Biochemist: A phenylalanine juts from one of the target's helices, ringed by side chains from two helices of an 85-residue minibinder. The target is a bacterial HTH arsR-type domain-containing protein.

Target sequence: MTAVFKALSDDTRRQILKLLANGDMTAKEISENFTISKPAISKHLDILKEAGLVTGERTGMSVTYSLNASVLQTTLGAFLEFFDTNKSTGKEGNKNETI

Starting binder: SIRAMEDLIALARETLRVLEAKGQRLFAYQMRRIIRFLEENLREMRRAARRPHATPAERRRRPSPEMMAEMAVTFSALRERVAAQ

Here is the predicted structure of the unmutated complex.
Amino acid sequence: MTAVFKALSDDTRRQILKLLANGDMTAKEISENFTISKPAISKHLDILKEAGLVTGERTGMSVTYSLNASVLQTTLGAFLEFFDTNKSTGKEGNKNETI
Amino acid sequence: SIRAMEDLIALARETLRVLEAKGQRLFAYQMRRIIRFLEENLREMRRAARRPHATPAERRRRPSPEMMAEMAVTFSALRERVAAQ
Repeated sequence: MTAVFKALSDDTRRQILKLLANGDMTAKEISENFTISKPAISKHLDILKEAGLVTGERTGMSVTYSLNASVLQTTLGAFLEFFDTNKSTGKEGNKNETI
Repeated sequence: SIRAMEDLIALARETLRVLEAKGQRLFAYQMRRIIRFLEENLREMRRAARRPHATPAERRRRPSPEMMAEMAVTFSALRERVAAQ
């Protein structure tokens, strides 16, 4: 759960996932939608891949990235677990103690 | 914000509709539960706005603005992928 949340904590990574929802893309194609460098986009893609949110498939000299549908279900489960922890939070809510 | 929660619930309901139309039973079950929690959060937000001096006995964790944005991206990605099936 935590790795997925941390991977989704960055606005650029969330936008990459929105792009991939419309079809598979190479890192070059993804980077054309942003002002940051292709190496920076590749680092974001590595983080998303390590969290299991995307998969990469090498085709020739490029890698094509896709959304990982099975991780979407795990991510929804993580959201549900967040809501379920309210009864195990203890007796006082210290805002600085939440994840 | 109340408006942000309302928008998120609307997106979640749109996503649920697509999941049900495509027979995605496990995703739909999870989405219905998430929507229930979001609506309870919205009701609590509205109640607190009407009675600011009421006891602060909030027992339900509220998602941060960052978490709500993550939900919106996830719901949108799920809806688009399932719609393309």

How is each variant judged?

Structural biologist: Against the reference, meaning the best design so far. Every structure and outcome here is a computed view of the interface, and none is a laboratory measurement.

Biochemist: Frankly, are L26Q, F37H and A77Y together bad news for binding?

Structural biologist: No, predicted binding rises sharply, and this becomes the reference. In binder helix 3, Ala77 only grazes the target, whereas Tyr77 reaches its Leu8, Leu17 and Leu72. In helix 2, Gln26 gives up target Gln73, and His37 keeps target Phe83 but loses Leu80. Binder Glu80 also gains a salt bridge to target Arg14. Covering the leucines may help, but no single substitution can take the credit.

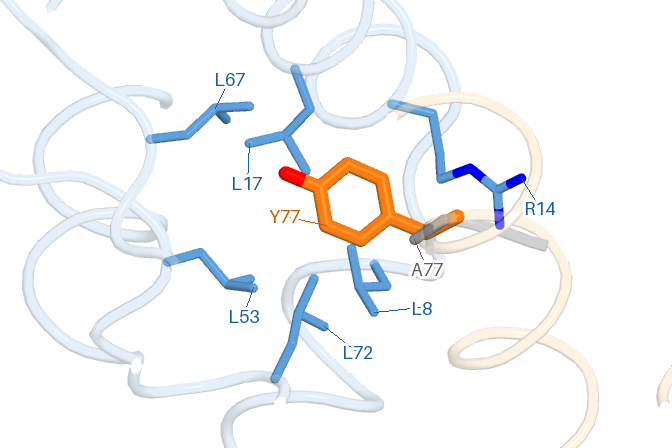
A77Y near target Leu8, Leu17 and Leu72, with the old binder laid onto the new pose, the old side chain gray, the new orange and target residues blue. Throughout, dashed lines are the polar contacts of just the one model drawn; the discussion ignores those that don't recur across predictions.

Biochemist: After R81I, does the binder attach better than before?

Structural biologist: Yes, it is predicted to attach better, so Ile81 is carried forward. Arg81, in helix 3, merely brushes the target, while isoleucine settles against its Leu17 and Ala21. A compact hydrocarbon probably suits that nonpolar patch better than a long, charged side chain.

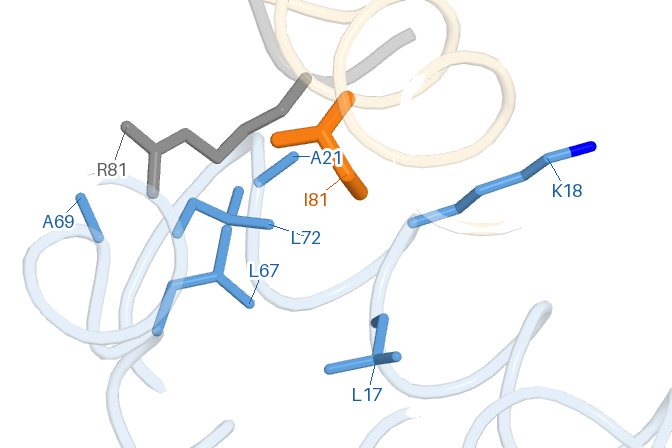
R81I with target Leu17, Lys18 and Ala21.

Biochemist: If the reference acquires F27L, V73L and T74V, which way does binding move?

Structural biologist: Probably nowhere: the prediction is flat and the reference stays. Leu27 holds target Leu72 and Gln73 but loses the phenylalanine's contact with Leu76. In binder helix 3, Leu73 adds target Ser9 and Val74 adds target Thr75. These modest changes may each be harmless, or may cancel out.

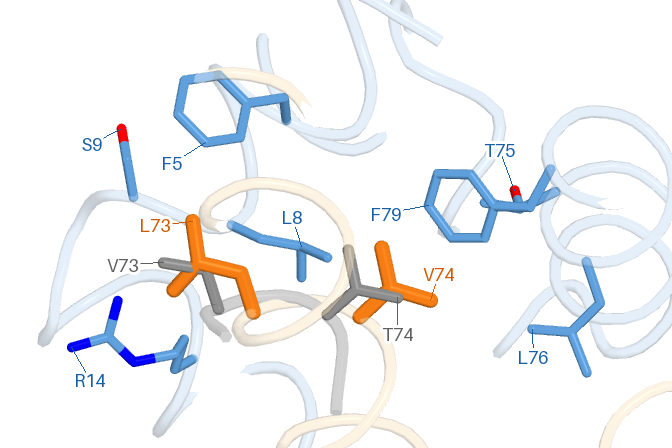
T74V and V73L with target Phe5, Leu8, Ser9, Thr75 and Phe79.

Biochemist: Would the H37G variant bind more weakly than the reference, or more strongly?

Structural biologist: Probably neither; it is modelled as roughly equal and is not kept. His37 in helix 2 rests on target Phe83, which glycine scarcely reaches. Removing the whole side chain costs nothing evident, so that contact seems dispensable.

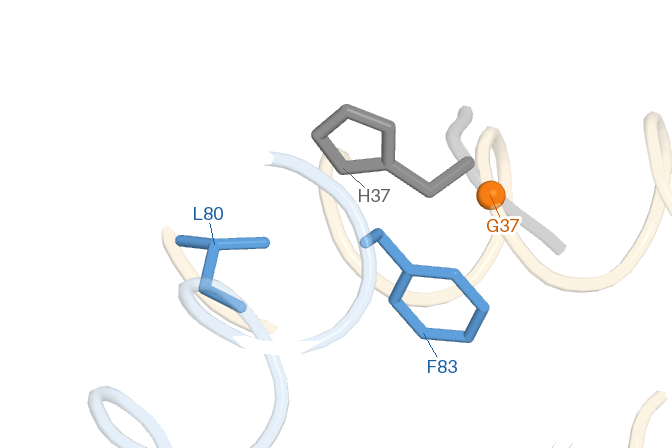
H37G with target Leu80 and Phe83.

Biochemist: Is R61K bad news for binding?

Structural biologist: No, the prediction is neutral, and the reference stands. In the binder's loop, Arg61 lies against target Phe82 and hydrogen-bonds to its backbone. Lysine loses that bond but keeps the positive charge and the Phe82 contact, and adds target Asn86, apparently an even trade.

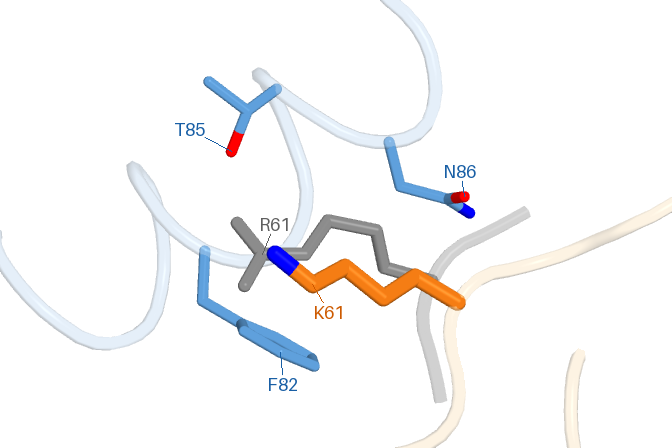
R61K with target Phe82, Thr85 and Asn86.

Biochemist: Does the binder attach better after S76K?

Structural biologist: No, it is predicted to attach less well, so serine stays. Ser76 in helix 3 skims target Arg14, while lysine finds no stable partner. Binder Glu80 also loses its salt bridge to Arg14 and its contact with target Lys18. A new positive charge near the arginine plausibly disturbs that pairing.

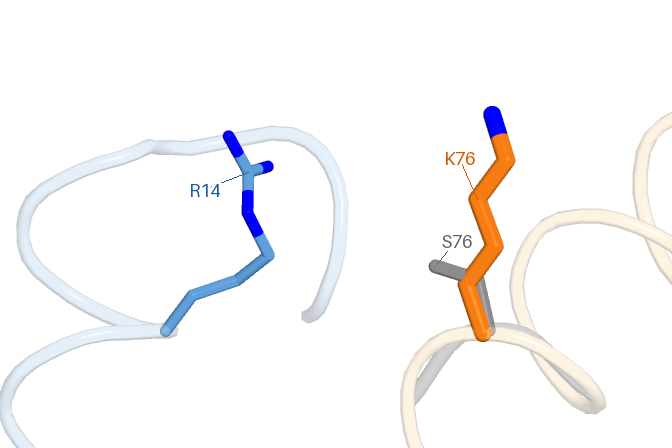
S76K with target Arg14.

Biochemist: Suppose the reference takes on F27R and M71Q. Where does binding go?

Structural biologist: Steeply downward in the prediction, and both are dropped. In the reference, binder Phe27 covers target Leu72, Gln73 and Leu76, and binder Met71 meets target Phe79 and Phe83. The variant cannot be placed reliably, so its contacts are unknown. Polar groups on these largely greasy surfaces are a likely cause, though the pair doesn't show which matters more.

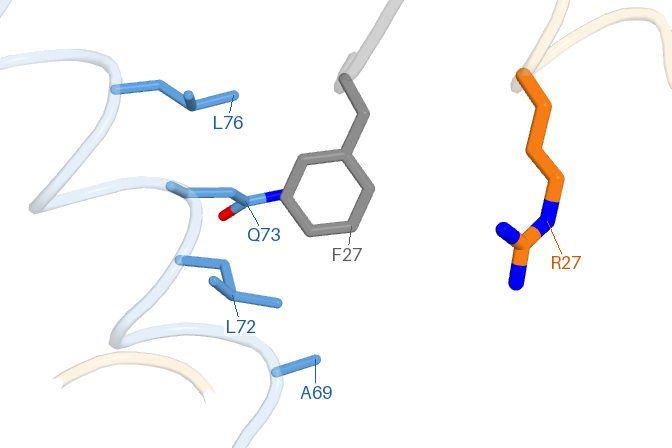
F27R near target Leu72, Gln73 and Leu76, with the variant laid onto the earlier design's pose.

Biochemist: Would a variant with R33L, F75R and Q85H be weaker or stronger?

Structural biologist: Much weaker, by prediction, and it is discarded. Beforehand, binder Arg33 touches target Leu80, Phe75 sits on target Leu76 and Phe79, and the terminal Gln85 meets target Ala21. Afterward, no trustworthy arrangement emerges. I suspect F75R, because burying a charge among hydrophobic residues is costly, but its effect isn't isolated.

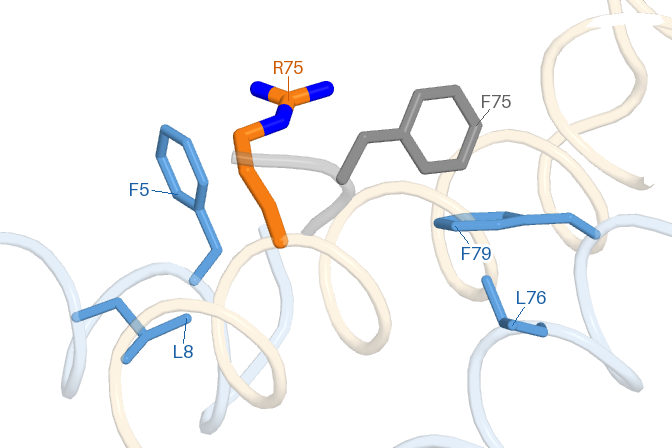
F75R near target Leu76 and Phe79, with the variant laid onto the earlier design's pose.

Biochemist: Do Y77A and A84V spell bad news for binding?

Structural biologist: No, good news: computed binding rises, and this is the new reference. Back as alanine, binder position 77 keeps target Leu8 and Arg14 but lets go of Leu17, Leu53 and Leu72. Near the end of helix 3, where Ala84 makes only glancing contact, Val84 leans on target Lys18 and its backbone hydrogen-bonds to target Asn22. Valine may secure the helix end, or alanine may relieve crowding. Either way, this design does without the tyrosine.

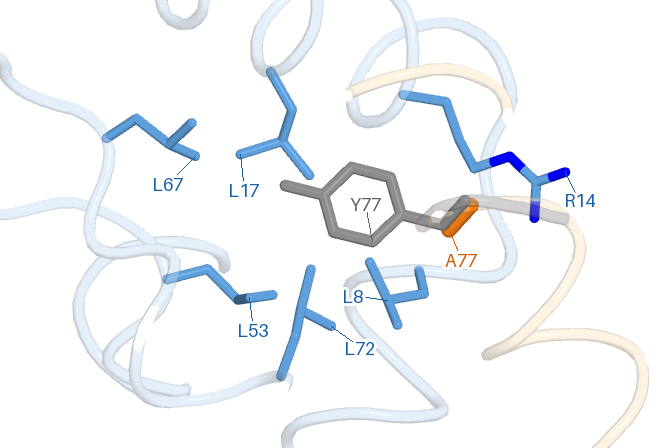
Y77A with target Leu8, Arg14, Leu17, Leu53 and Leu72.

Biochemist: With Q30K, E58V and P63V, does the binder attach better?

Structural biologist: No, about as before in the prediction, so none is adopted. Gln30 in helix 2 hydrogen-bonds to the backbone of target Gln73. Lysine also bonds to that residue, and its hydrocarbon stem still lies along target Leu76 and Leu80. In the binder's loop, position 58 has no lasting contact either way, and Val63 keeps target Phe83 while losing Phe82.

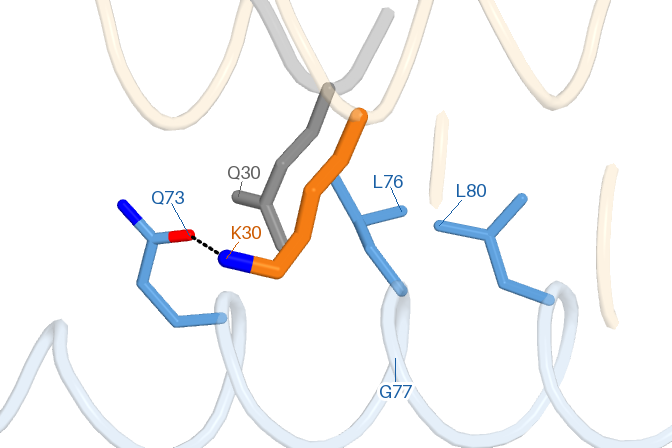
Q30K with target Gln73, Leu76, Gly77 and Leu80.

Biochemist: If the reference picks up Q30W, R33H and I34M, which direction does binding take?

Structural biologist: Downward, as modelled, and the reference holds. Along helix 2, Trp30 loses the hydrogen bond to target Gln73, His33 loses the salt bridge to target Asp84, and Met34 trades target Leu76 for Phe83. Binder Phe75 also comes off target Phe79. The new shapes may unsettle how both helices sit, but the blame can't be divided.

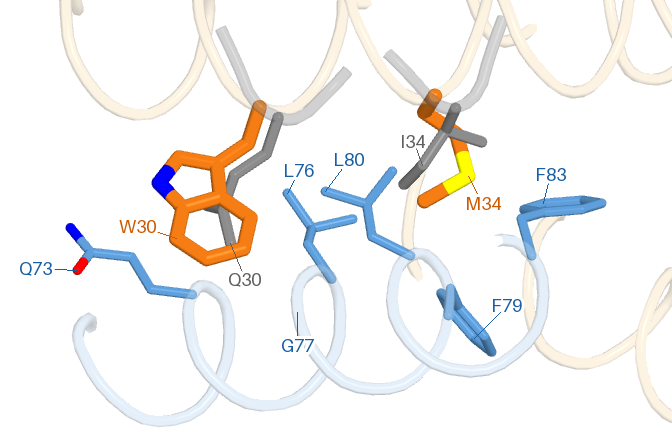
Q30W and I34M with target Gln73, Leu76, Phe79, Leu80 and Phe83.

Biochemist: Would Q30L with E58Q bind more weakly or more strongly?

Structural biologist: Probably neither; predicted binding is roughly equal, and the reference is unchanged. Binder Leu30 touches target Gln73, Leu76 and Leu80 without glutamine's hydrogen bond, while loop position 58 stays unengaged. Covering the leucines appears to be enough here.

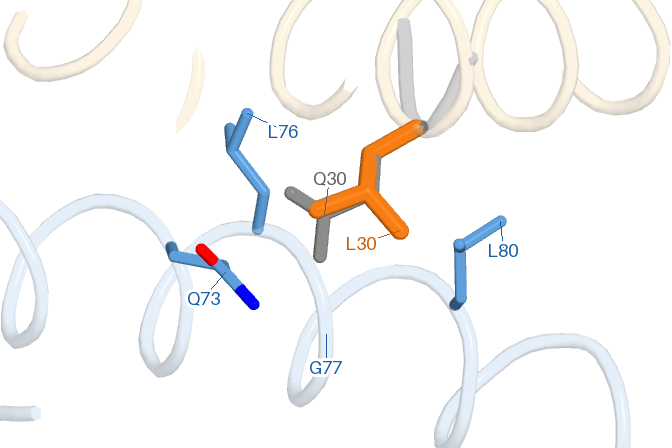
Q30L with target Gln73, Leu76 and Leu80.

Biochemist: Plainly put, is R61G bad news?

Structural biologist: No, it is neutral for modelled binding, and arginine is retained. Glycine gives up the packing against target Phe82 and Asn86, yet the binder's backbone still hydrogen-bonds to Asn86. As the lysine variant also suggests, this loop position has no particular need for arginine.

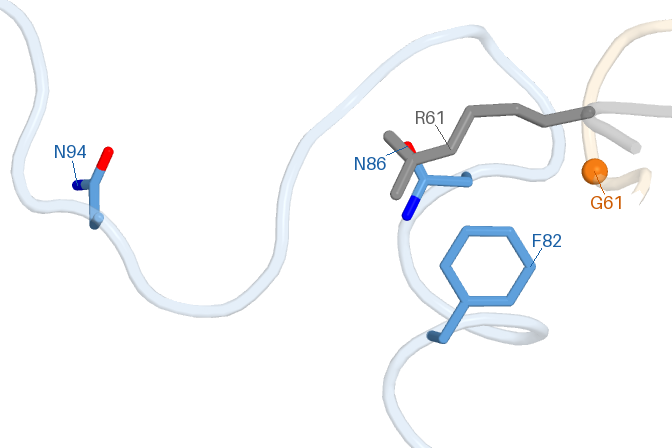
R61G with target Phe82 and Asn86.

Biochemist: Is attachment better after M71Y, V84S and Q85M?

Structural biologist: No, it is expected to be much the same, so the reference remains. Binder Tyr71 keeps target Phe79, swaps Phe83 for Phe5 and Thr75, and hydrogen-bonds to the target backbone at Thr75 and Phe79. Ser84 preserves valine's contacts, and Met85 loosens from target Ala21. An aromatic ring seems able to stand in for methionine, at least in this company.

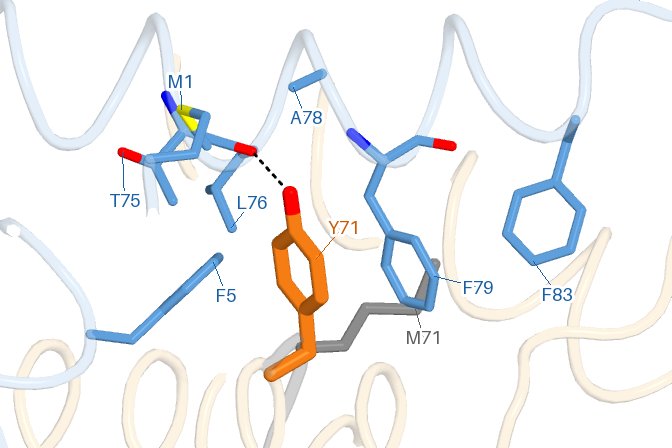
M71Y with target Phe5, Thr75, Phe79 and Phe83.

Biochemist: And if the reference acquires only M71Q, where does binding move?

Structural biologist: Far downward, the prediction says, so methionine stays. Glutamine still touches target Phe79 but loses Phe83, and binder Ser76 loses a hydrogen bond to target Arg14. The two side chains are similar in length, so the likely problem is an amide shedding water to sit among phenyl rings. This substitution could account for the earlier drop alongside F27R, leaving that arginine's own effect unknown.

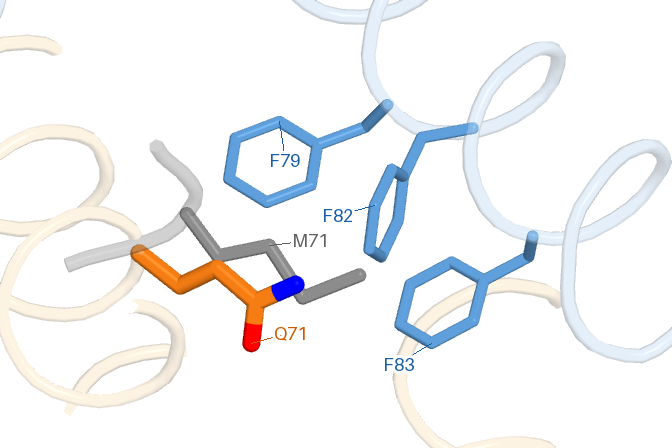
M71Q with target Phe79, Phe82 and Phe83.

Biochemist: Would the E58L, M71I and I81Q variant be weaker or stronger?

Structural biologist: Far weaker, as computed, and it is set aside. Binder Leu58 hardly reaches the target, Ile71 keeps both of methionine's phenylalanine partners, and Gln81 keeps target Leu17 while adding Leu67, so those contacts explain little. Elsewhere, binder Met31 leaves target Leu76 and Phe75 leaves target Phe79. Polarity at 81 or branching at 71 might be responsible.

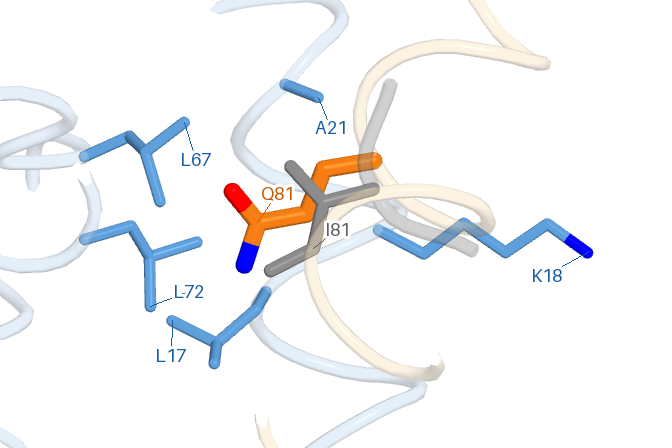
I81Q with target Leu17, Ala21 and Leu67.

Biochemist: Are M71A and V73A bad news for binding?

Structural biologist: Yes, predicted binding suffers, and neither is kept. Binder Ala71 reaches target Phe79 but not Phe83, Ala73 shifts from target Leu8 to Phe5, and Ser76 and Ala77 both lose target Arg14. Smaller side chains probably leave the interface underfilled. The drop is milder than with M71Q, hinting that an amide there costs more than a gap.

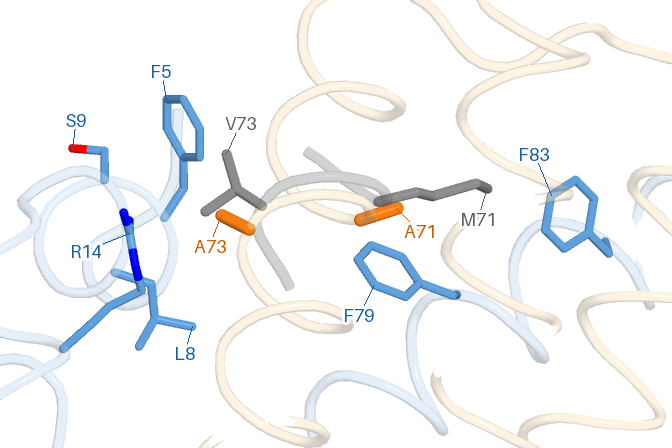
V73A and M71A with target Phe5, Leu8, Phe79 and Phe83.

Biochemist: Does the binder attach better with Q30Y, V73T and T74V?

Structural biologist: No, modelled attachment is about as before, and the reference stays. Binder Tyr30 loses the hydrogen bond but lies across target Gln73, Leu76, Gly77 and Leu80. Binder Thr73 keeps target Leu8, and Val74 adds target Phe5 and Thr75 to Phe79. Valine and threonine share a shape, which may explain the easy exchange.

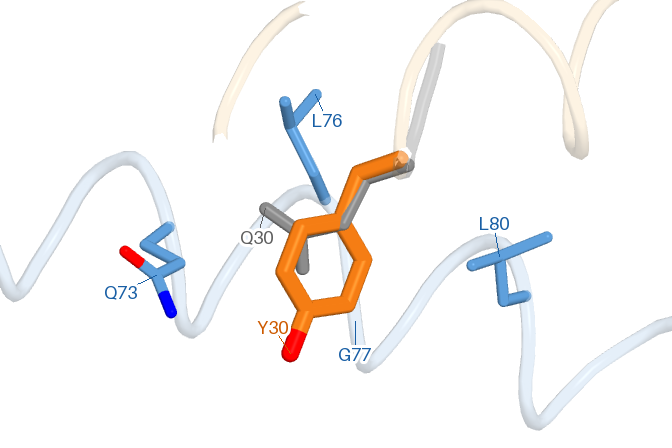
Q30Y with target Gln73, Leu76, Gly77 and Leu80.

Biochemist: Would R33H alone bind more weakly or more strongly?

Structural biologist: Probably neither; the prediction is about level, and arginine stays. Histidine loses the salt bridge to target Asp84 and most of the contact with Leu80, so that bridge seems to contribute little. The earlier loss with Q30W and I34M therefore more likely comes from one of those, or from the combination.

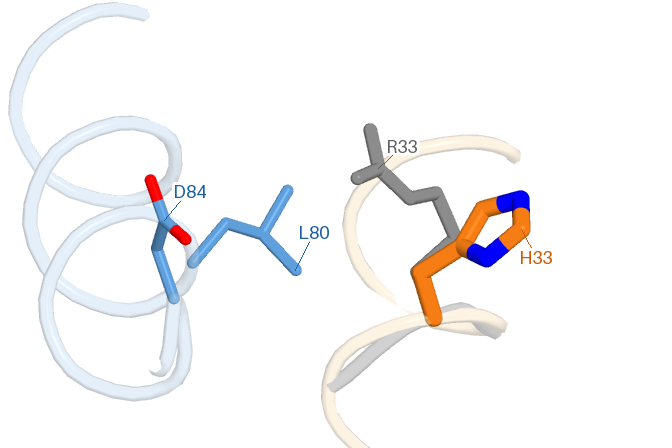
R33H with target Leu80 and Asp84.

Biochemist: Which design comes out best overall?

Structural biologist: The reference established by Y77A and A84V, which is predicted to bind far better than the start. It carries L26Q, F37H, R81I and A84V, with position 77 back at its original alanine.

Final binder: SIRAMEDLIALARETLRVLEAKGQRQFAYQMRRIIRHLEENLREMRRAARRPHATPAERRRRPSPEMMAEMAVTFSALREIVAVQ

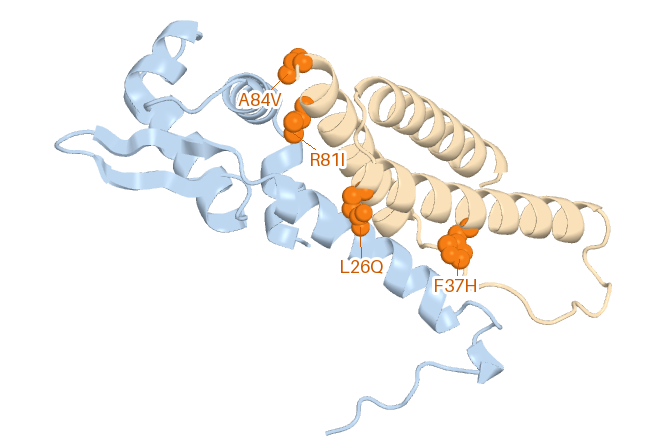
The whole final complex, with the target pale blue, the binder pale orange and side chains that differ from the start as orange spheres.

Biochemist: So what does this target want from a binder?

Structural biologist: The predictions favor a hydrophobic face over target Leu76, Phe79, Leu80 and Phe83, supplied by binder Phe27, Met31, Ile34, Met71 and Phe75. The evidence is clearest at 71, where methionine suits and tyrosine appears tolerable; Phe27, Ile34 and Phe75 change only in combinations, and Met31 is untested. At a second patch, they favor isoleucine at binder 81 against target Leu17, glutamate at 80 paired with target Arg14, and Ala77 together with Val84.

Binder positions 33, 37 and 61 are forgiving, and 30 accepts several side chains that cover the target's leucines. The predictions argue against glutamine at 71 and lysine at 76. Less certainly, they discourage charges at 27 or 75, polar residues at 81, shrinking 71 and 73 together, and combining Trp30 with His33 and Met34.